The target was the NAD⁺-dependent, decarboxylating 6-phosphogluconate dehydrogenase (gndA) of Haloferax volcanii. The site, addressed here by a nanobody, consisted mainly of loops and helices in the enzyme's N-terminal half.

Target sequence: MQLGVIGLGRMGRIVVDRVLDAGHEVVAFDLSAEAVAAAADAGAEPADSVADLVDRLGDDKRIWLMVPAGDAVDATLDDLDPHLDGDDVVVDGGNSHFEESVRRAEACSAAYLDCGTSGGPAGAELGFSLMVGGPQWAYDELTPVFDAVATGPDGHGHMGDSGSGHYVKMVHNGVEYALMQAYGEGFELLAEGRYDLDLESVAKTWNNGAVIRSWLLELCEEAFREEGSDLGDVDDHVAGGSTGTWTVQEALEQEVPVPLIYQSLAERFGSRADDRFSRRLANRLRYGFGRHEVARKDD

Starting nanobody: QVQLVETGGGLVQPGGSLRLSCTASGFTFSYYAMNWVRQAPGKGLEWLSLISFSGGSTYYADSVKGRFTISRDNAKNTLYLQMNSLQPDDTAVYFCARLTEKENPYTEYKTYTFDVWGQGTQVTVSS

Co-folded model of the target and the binder:
Amino acid sequence: MQLGVIGLGRMGRIVVDRVLDAGHEVVAFDLSAEAVAAAADAGAEPADSVADLVDRLGDDKRIWLMVPAGDAVDATLDDLDPHLDGDDVVVDGGNSHFEESVRRAEACSAAYLDCGTSGGPAGAELGFSLMVGGPQWAYDELTPVFDAVATGPDGHGHMGDSGSGHYVKMVHNGVEYALMQAYGEGFELLAEGRYDLDLESVAKTWNNGAVIRSWLLELCEEAFREEGSDLGDVDDHVAGGSTGTWTVQEALEQEVPVPLIYQSLAERFGSRADDRFSRRLANRLRYGFGRHEVARKDD
Amino acid sequence: QVQLVETGGGLVQPGGSLRLSCTASGFTFSYYAMNWVRQAPGKGLEWLSLISFSGGSTYYADSVKGRFTISRDNAKNTLYLQMNSLQPDDTAVYFCARLTEKENPYTEYKTYTFDVWGQGTQVTVSS
Repeated sequence: MQLGVIGLGRMGRIVVDRVLDAGHEVVAFDLSAEAVAAAADAGAEPADSVADLVDRLGDDKRIWLMVPAGDAVDATLDDLDPHLDGDDVVVDGGNSHFEESVRRAEACSAAYLDCGTSGGPAGAELGFSLMVGGPQWAYDELTPVFDAVATGPDGHGHMGDSGSGHYVKMVHNGVEYALMQAYGEGFELLAEGRYDLDLESVAKTWNNGAVIRSWLLELCEEAFREEGSDLGDVDDHVAGGSTGTWTVQEALEQEVPVPLIYQSLAERFGSRADDRFSRRLANRLRYGFGRHEVARKDD
Repeated sequence: QVQLVETGGGLVQPGGSLRLSCTASGFTFSYYAMNWVRQAPGKGLEWLSLISFSGGSTYYADSVKGRFTISRDNAKNTLYLQMNSLQPDDTAVYFCARLTEKENPYTEYKTYTFDVWGQGTQVTVSS
């Protein structure tokens, strides 16, 4: 089939390349002429604008968006919408909040599929895991494209109504935070514990038959191989957290307890602070309460 | 040397019109999306408009939508901003800026930033 792809960053190019390799046709656009030219060298049809991309697509347009979450998605949809009708399908393959995806589905003239995409740059070789929300008929229509982009036939699924794809992806990322924290704590105990251990060897051994095996643990093995068991000069400042924050907010709204996800998010926030007011006050209270010596910052 | 040079600023009466130009040199102009940005006295930078590398897609901030028109002539390496219905709060230094992509090793997709700026041209709307 013919697919329009808008947004040709690392992830958008993986979509293009995999769809082309499956024998489909691609019309590609990005604000960067260099990105468009590179996609054309790979076999895509280049477009000069969103309007040009739409003109090159036939009736019943199928368009995949891989643009940054937020205003870029809305701007792209505003460009597309005058050219769309109810027989067309738009896939939002980005990382939008699920409520924005519901809003966009309601406003869009085309059928709108929110597609949570997991696998990162490794998706080039392995394919992605795709969590798709929106109309069943639109999901079914795009199955040949999802088969091409995903790891295989089981690597994609229709989650449910509009917003459910980005919702399930959001929760996946919340679980990921908790797992990363748990592995981090376990390896820290091993690193600072009573034995002198090769943590690459531990991670490898665990990932070959232990019940906690995972892709995350494979990445732990790789990290120890590349950086050493002490993690070299890797900093303890952990950035990000937007989807983990969204997961916690949703859990609070639904009154579903997620204490491990909470704690993992709190640990990320704490990693960014050098000087905690709460600890300074607690230290000062020891003096005021029990007359203990208080360490001063300038001492 | 990569350079952007704005011209066409000046003093204009409220309700008037003005056309800004930005001439590019030292790079292939037709490969880049281009922007207009302004800075009012004592304020921060305000993004106004973007045009795709071909000129086929244009985007505007709500504050200028309907009054300003971005265009480009790739044969002349020139970016334009047509400003109509000017008001005193449009008084600012107006810059053209080249859009470039910024790779972040921790993100699934690229972001954009402005890597080349002009020196700016003053627009003053006053009676």

All structures and binding outcomes described here were computed, not measured. Residues are numbered sequentially along each chain, without an antibody numbering scheme.

In the starting model, binder residues L50, F53, L99 and Y112 gathered around target L31. The binder's CDR2 loop also formed hydrogen bonds to target D48, V50 and D79, while CDR3 reached target G9, M11, D30, P68 and K169. Each trial was compared with the parent sequence, meaning the best design up to that point.

## Trial 1: K110Q

Binder K110, in CDR3, lay against target G9 and formed a salt bridge with target D30. Relative to the parent sequence, K110Q was predicted to be detrimental to binding. Glutamine hydrogen-bonded to the backbone of target G9 and touched target P68, but it kept much of lysine's length without the charge pairing, probably a poor trade.

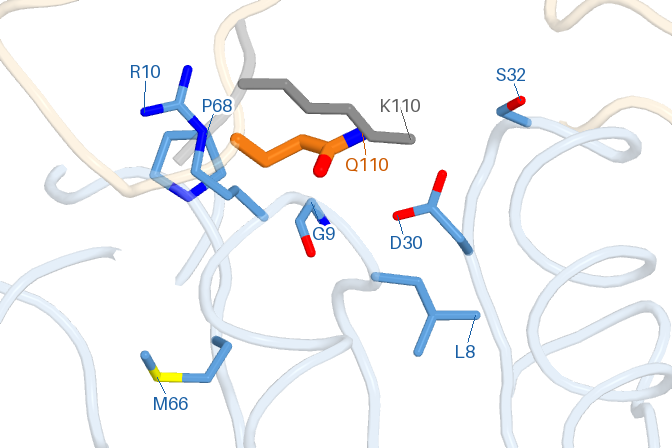
K110Q near target G9, D30 and P68, with the old side chain gray, the new one orange and target residues blue. Each close-up shows one of several predicted models, with close polar atoms joined by dashes; the text follows the consensus of the predictions, so the two can differ.

## Trial 2: Y109M

Binder Y109, in CDR3, rested on target P68. The Y109M variant was computed to bind about as well as the parent sequence and was not kept. Methionine touched target M11, M66 and V67 instead, suggesting an even exchange of hydrophobic contacts.

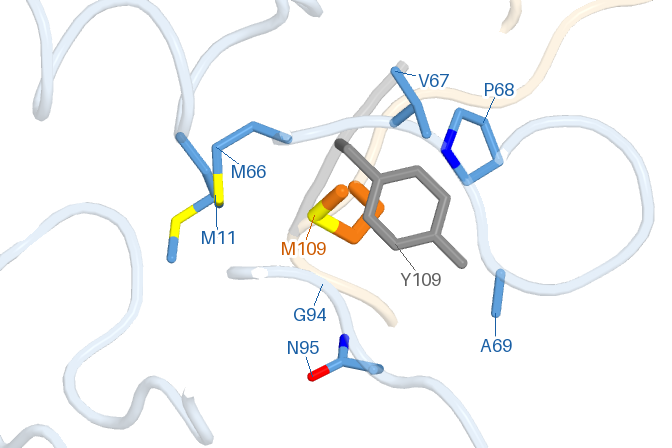
Y109M beside target M11, M66, V67 and P68.

## Trial 3: K110S

K110S replaced the binder lysine that paired with target D30 by a short polar residue. The modelled interface was far more stable, and the mutation was carried forward. Serine only grazed target P68, but binder Y31 gained a backbone hydrogen bond with target A33, and binder E103 bonded to the backbone of target R10. Both lysine and glutamine may have been too long to let the nanobody settle this way.

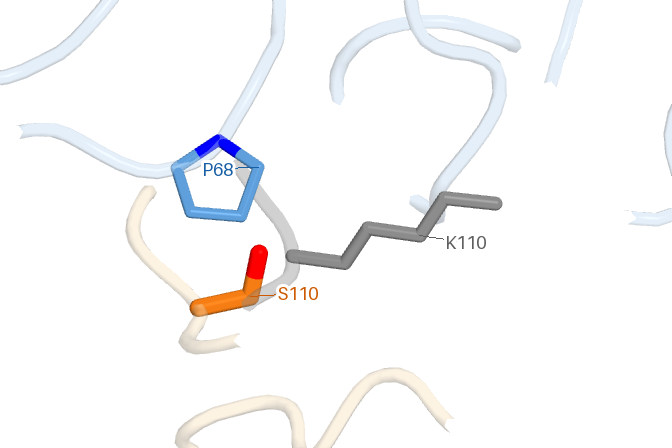
K110S near target P68, with the old binder superimposed on the new pose.

## Trial 4: E101H

Binder E101, in CDR3, sat near the like charge of target D30. E101H was predicted to impair binding relative to the parent sequence. Histidine hydrogen-bonded to target D30, but binder Y31 lost its hold on target A33. That loss may have outweighed any relief of repulsion.

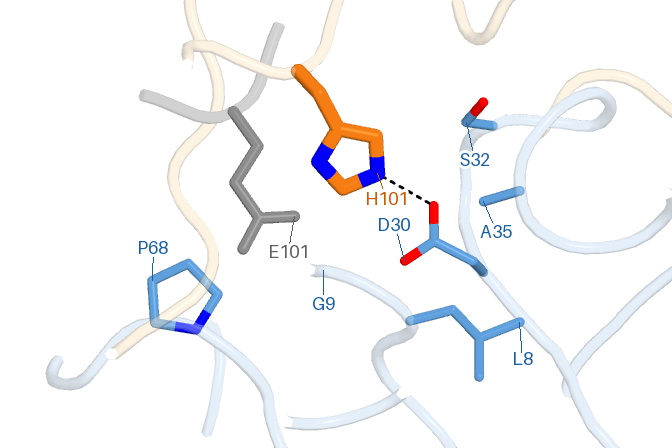
E101H near target G9, D30 and S32.

## Trial 5: F53N/Y112V

Binder F53, in CDR2, touched target F29, L31, S32, A33, V36 and D48, while binder Y112, in CDR3, touched target L31, P68 and A72. The F53N/Y112V variant was predicted to be a far weaker binder than the parent sequence. It could not be placed reliably on the target. Removing both rings probably dismantled the enclosure of target L31, although neither mutation was tested alone.

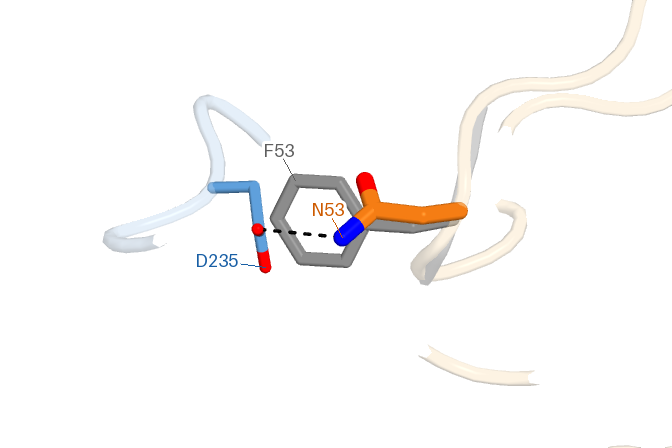
F53N and target D235, with the old binder superimposed on the new pose.

## Trial 6: F53Y/S57Y

F53Y/S57Y added a hydroxyl to the binder ring beside target L31 and enlarged a CDR2 serine that hydrogen-bonded to target V50 and D79. The resulting interface was computed to be far less stable. No dependable pose emerged, so crowding by either tyrosine remained only a possible explanation.

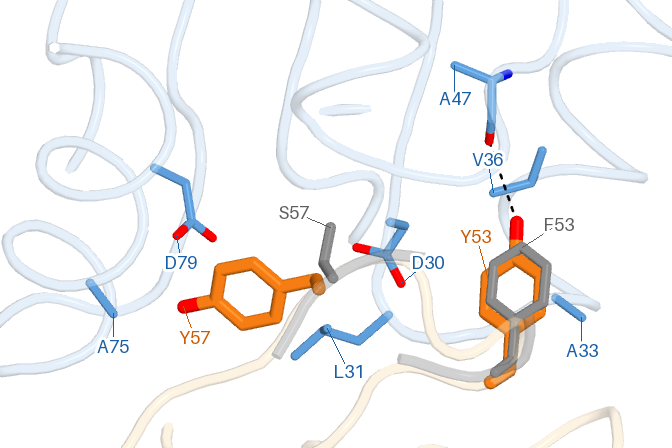
F53Y/S57Y with target L31, A33, A75 and D79.

## Trial 7: E101W

E101W put a large aromatic residue in place of the binder glutamate near target D30. The prediction was that this was probably detrimental to binding. Tryptophan spread over target G7, L8, G9 and P68 and hydrogen-bonded to target D30, but binder S57 lost its bonds to target V50 and D79. As with histidine, a local gain seemed to carry a cost elsewhere.

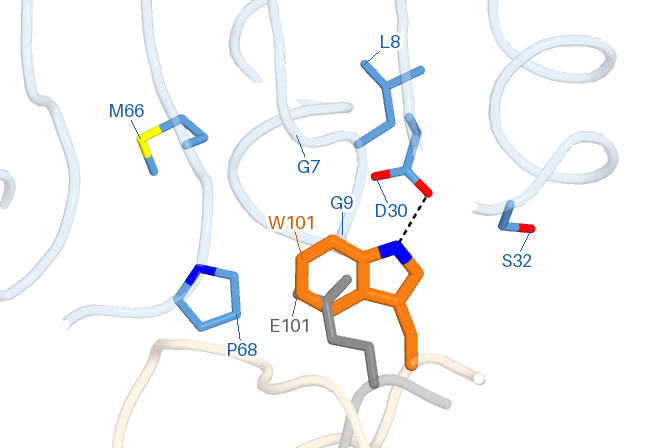
E101W among target G7, L8, G9, D30 and P68.

## Trial 8: F53I/Y112F

F53I/Y112F altered both aromatic binder residues on target L31, keeping them hydrophobic. This variant was expected to bind far more weakly than the parent sequence. Its position on the target was uncertain. Hydrophobicity alone was apparently insufficient, but the loss of the ring at binder position 53 could not be separated from that of the hydroxyl at 112.

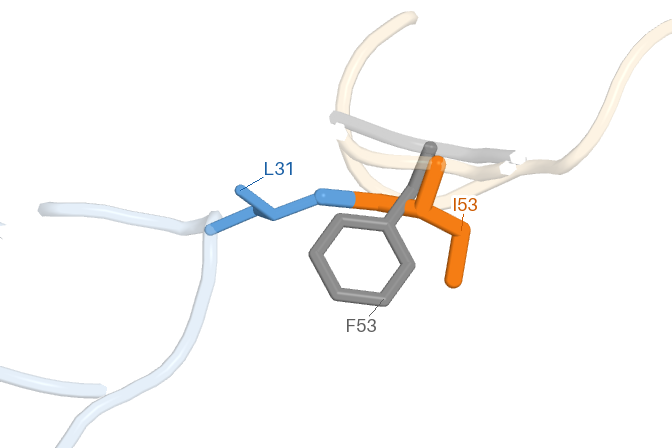
F53I and target L31, with the old binder superimposed on the new pose.

## Trial 9: Y31K/F53W

Binder Y31, in CDR1, touched target A33 and shared a backbone hydrogen bond with it, while binder F53 covered the patch around target L31. After Y31K/F53W the modelled interface was more stable, and both mutations entered the parent sequence.

Lysine preserved the tyrosine's contacts. Tryptophan kept most of the phenylalanine's and added a hydrogen bond to the backbone of target D30, while binder A33 gained a backbone bond with target L31. A ring able to donate a hydrogen bond may suit this loop, but neither mutation could be credited alone.

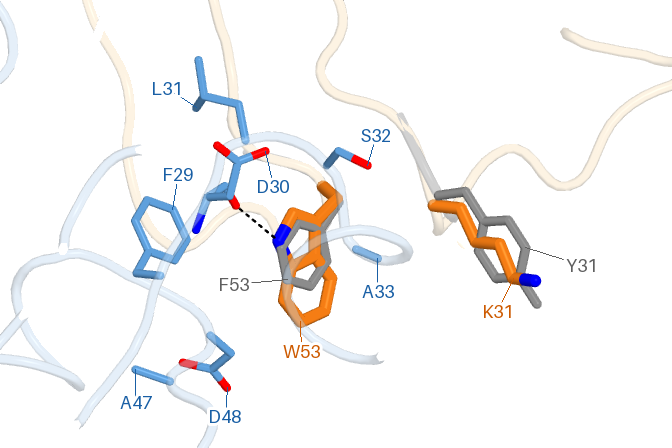
Y31K/F53W near target D30, L31, A33 and D48.

## Trial 10: E108S

Binder E108, in CDR3, touched target M11, T117, S118 and G120, hydrogen-bonded to the backbone of target G119 and formed a salt bridge with target K169. E108S was predicted to be detrimental relative to the parent sequence. Serine lay against target R10, M11 and P121, apparently offering too little in return for the lost polar interactions.

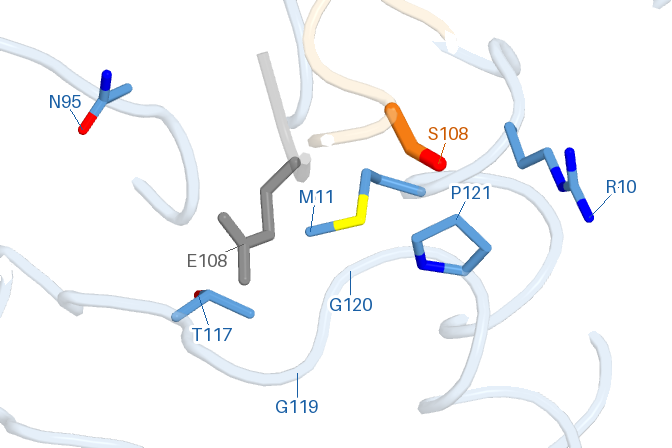
E108S near target R10, M11, G119 and P121.

## Trial 11: E108G

E108G removed the same binder side chain entirely, along with its salt bridge to target K169. This variant was predicted to be a stronger binder and became the parent sequence. Glycine scarcely met the target, but neighboring binder Y109 gained contacts with target M11 and M66 and a hydrogen bond to the backbone of target G93. Glycine's backbone freedom, which serine lacks, may have helped the loop seat that tyrosine.

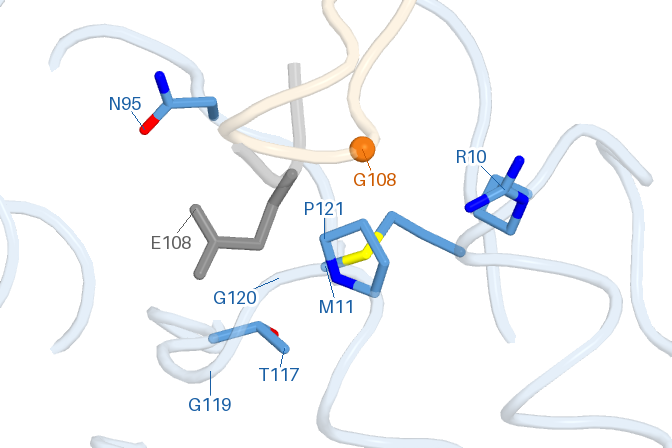
E108G near target R10, M11, G119 and P121.

## Trial 12: P105W

Binder P105, in CDR3, only brushed target P121. The interface after P105W was computed to be about as stable as before, and the parent sequence was retained. Tryptophan made only glancing contact with target R10 and P121, suggesting a peripheral position where bulk added little.

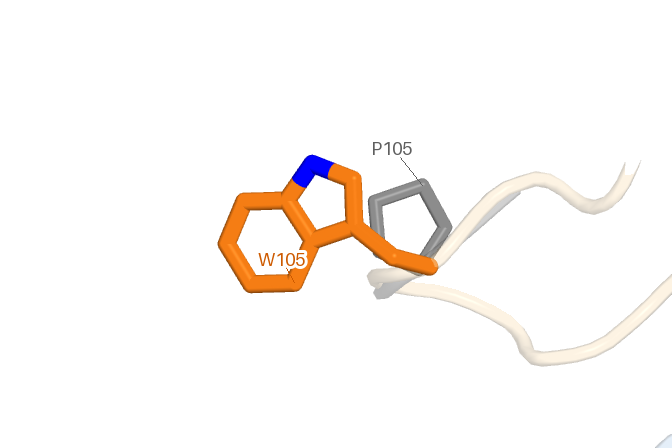
P105W, with no target residue close enough to be drawn.

## Trial 13: L50F

Binder L50, in CDR2, lay against target L31. L50F was predicted to be strongly detrimental to binding. Phenylalanine still touched target L31, but binder Y59 shifted from target D79 to D78, and binder K31 lost its backbone bond with target A33. The larger side chain may have pushed the surfaces out of register.

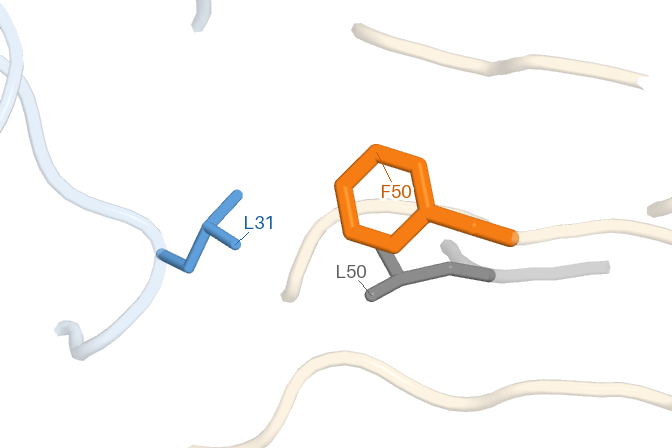
L50F beside target L31.

## Trial 14: Y59I/G108D

Binder Y59, in CDR2, touched target A75 and hydrogen-bonded to target D79, while binder G108 skimmed target R10, M11 and P121. The Y59I/G108D variant was modelled as a far weaker binder than the parent sequence. Isoleucine retained only the contact with target A75. Aspartate formed a salt bridge with target R10, but binder Y109 lost its contacts with target M66 and G93. Either mutation, or both, could have been responsible.

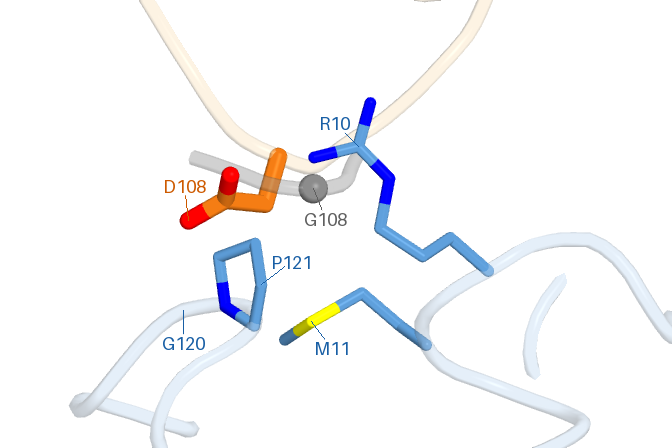
G108D near target R10, M11, G120 and P121.

## The resulting design

The best design carried Y31K/F53W/E108G/K110S. Its interface was modelled with confidence, and it was predicted to bind far better than the starting nanobody.

Final sequence: QVQLVETGGGLVQPGGSLRLSCTASGFTFSKYAMNWVRQAPGKGLEWLSLISWSGGSTYYADSVKGRFTISRDNAKNTLYLQMNSLQPDDTAVYFCARLTEKENPYTGYSTYTFDVWGQGTQVTVSS

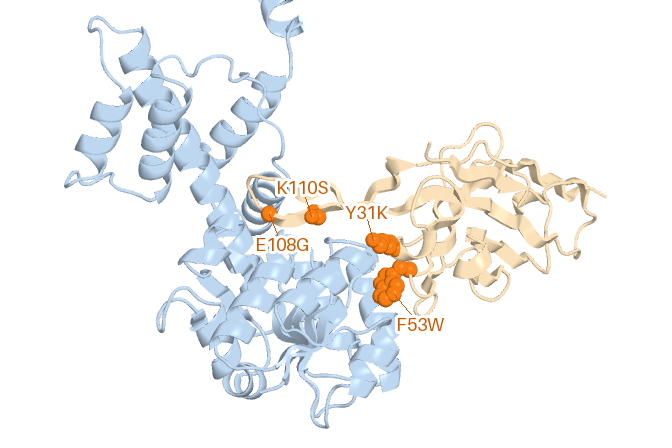
The final complex, with the target pale blue, the binder pale orange and side chains that differ from the start as orange spheres.

The predictions favored a binder that enclosed target L31 with L50, L99, Y112 and an aromatic residue at 53, best as W53 alongside K31. Binder S54, S57 and Y59 supplied hydrogen bonds to target D48, V50 and D79. In CDR3, the preference was for serine at 110 and glycine at 108, flanking a large side chain at 109 that reached target M11 and M66.

The predictions argued against phenylalanine at binder position 50, long side chains at 110, and histidine or probably tryptophan at 101, despite glutamate's apparent charge conflict there. They also disfavored trimming binder positions 53 and 112 together. A new local contact was often a poor bargain when established contacts elsewhere were lost with it.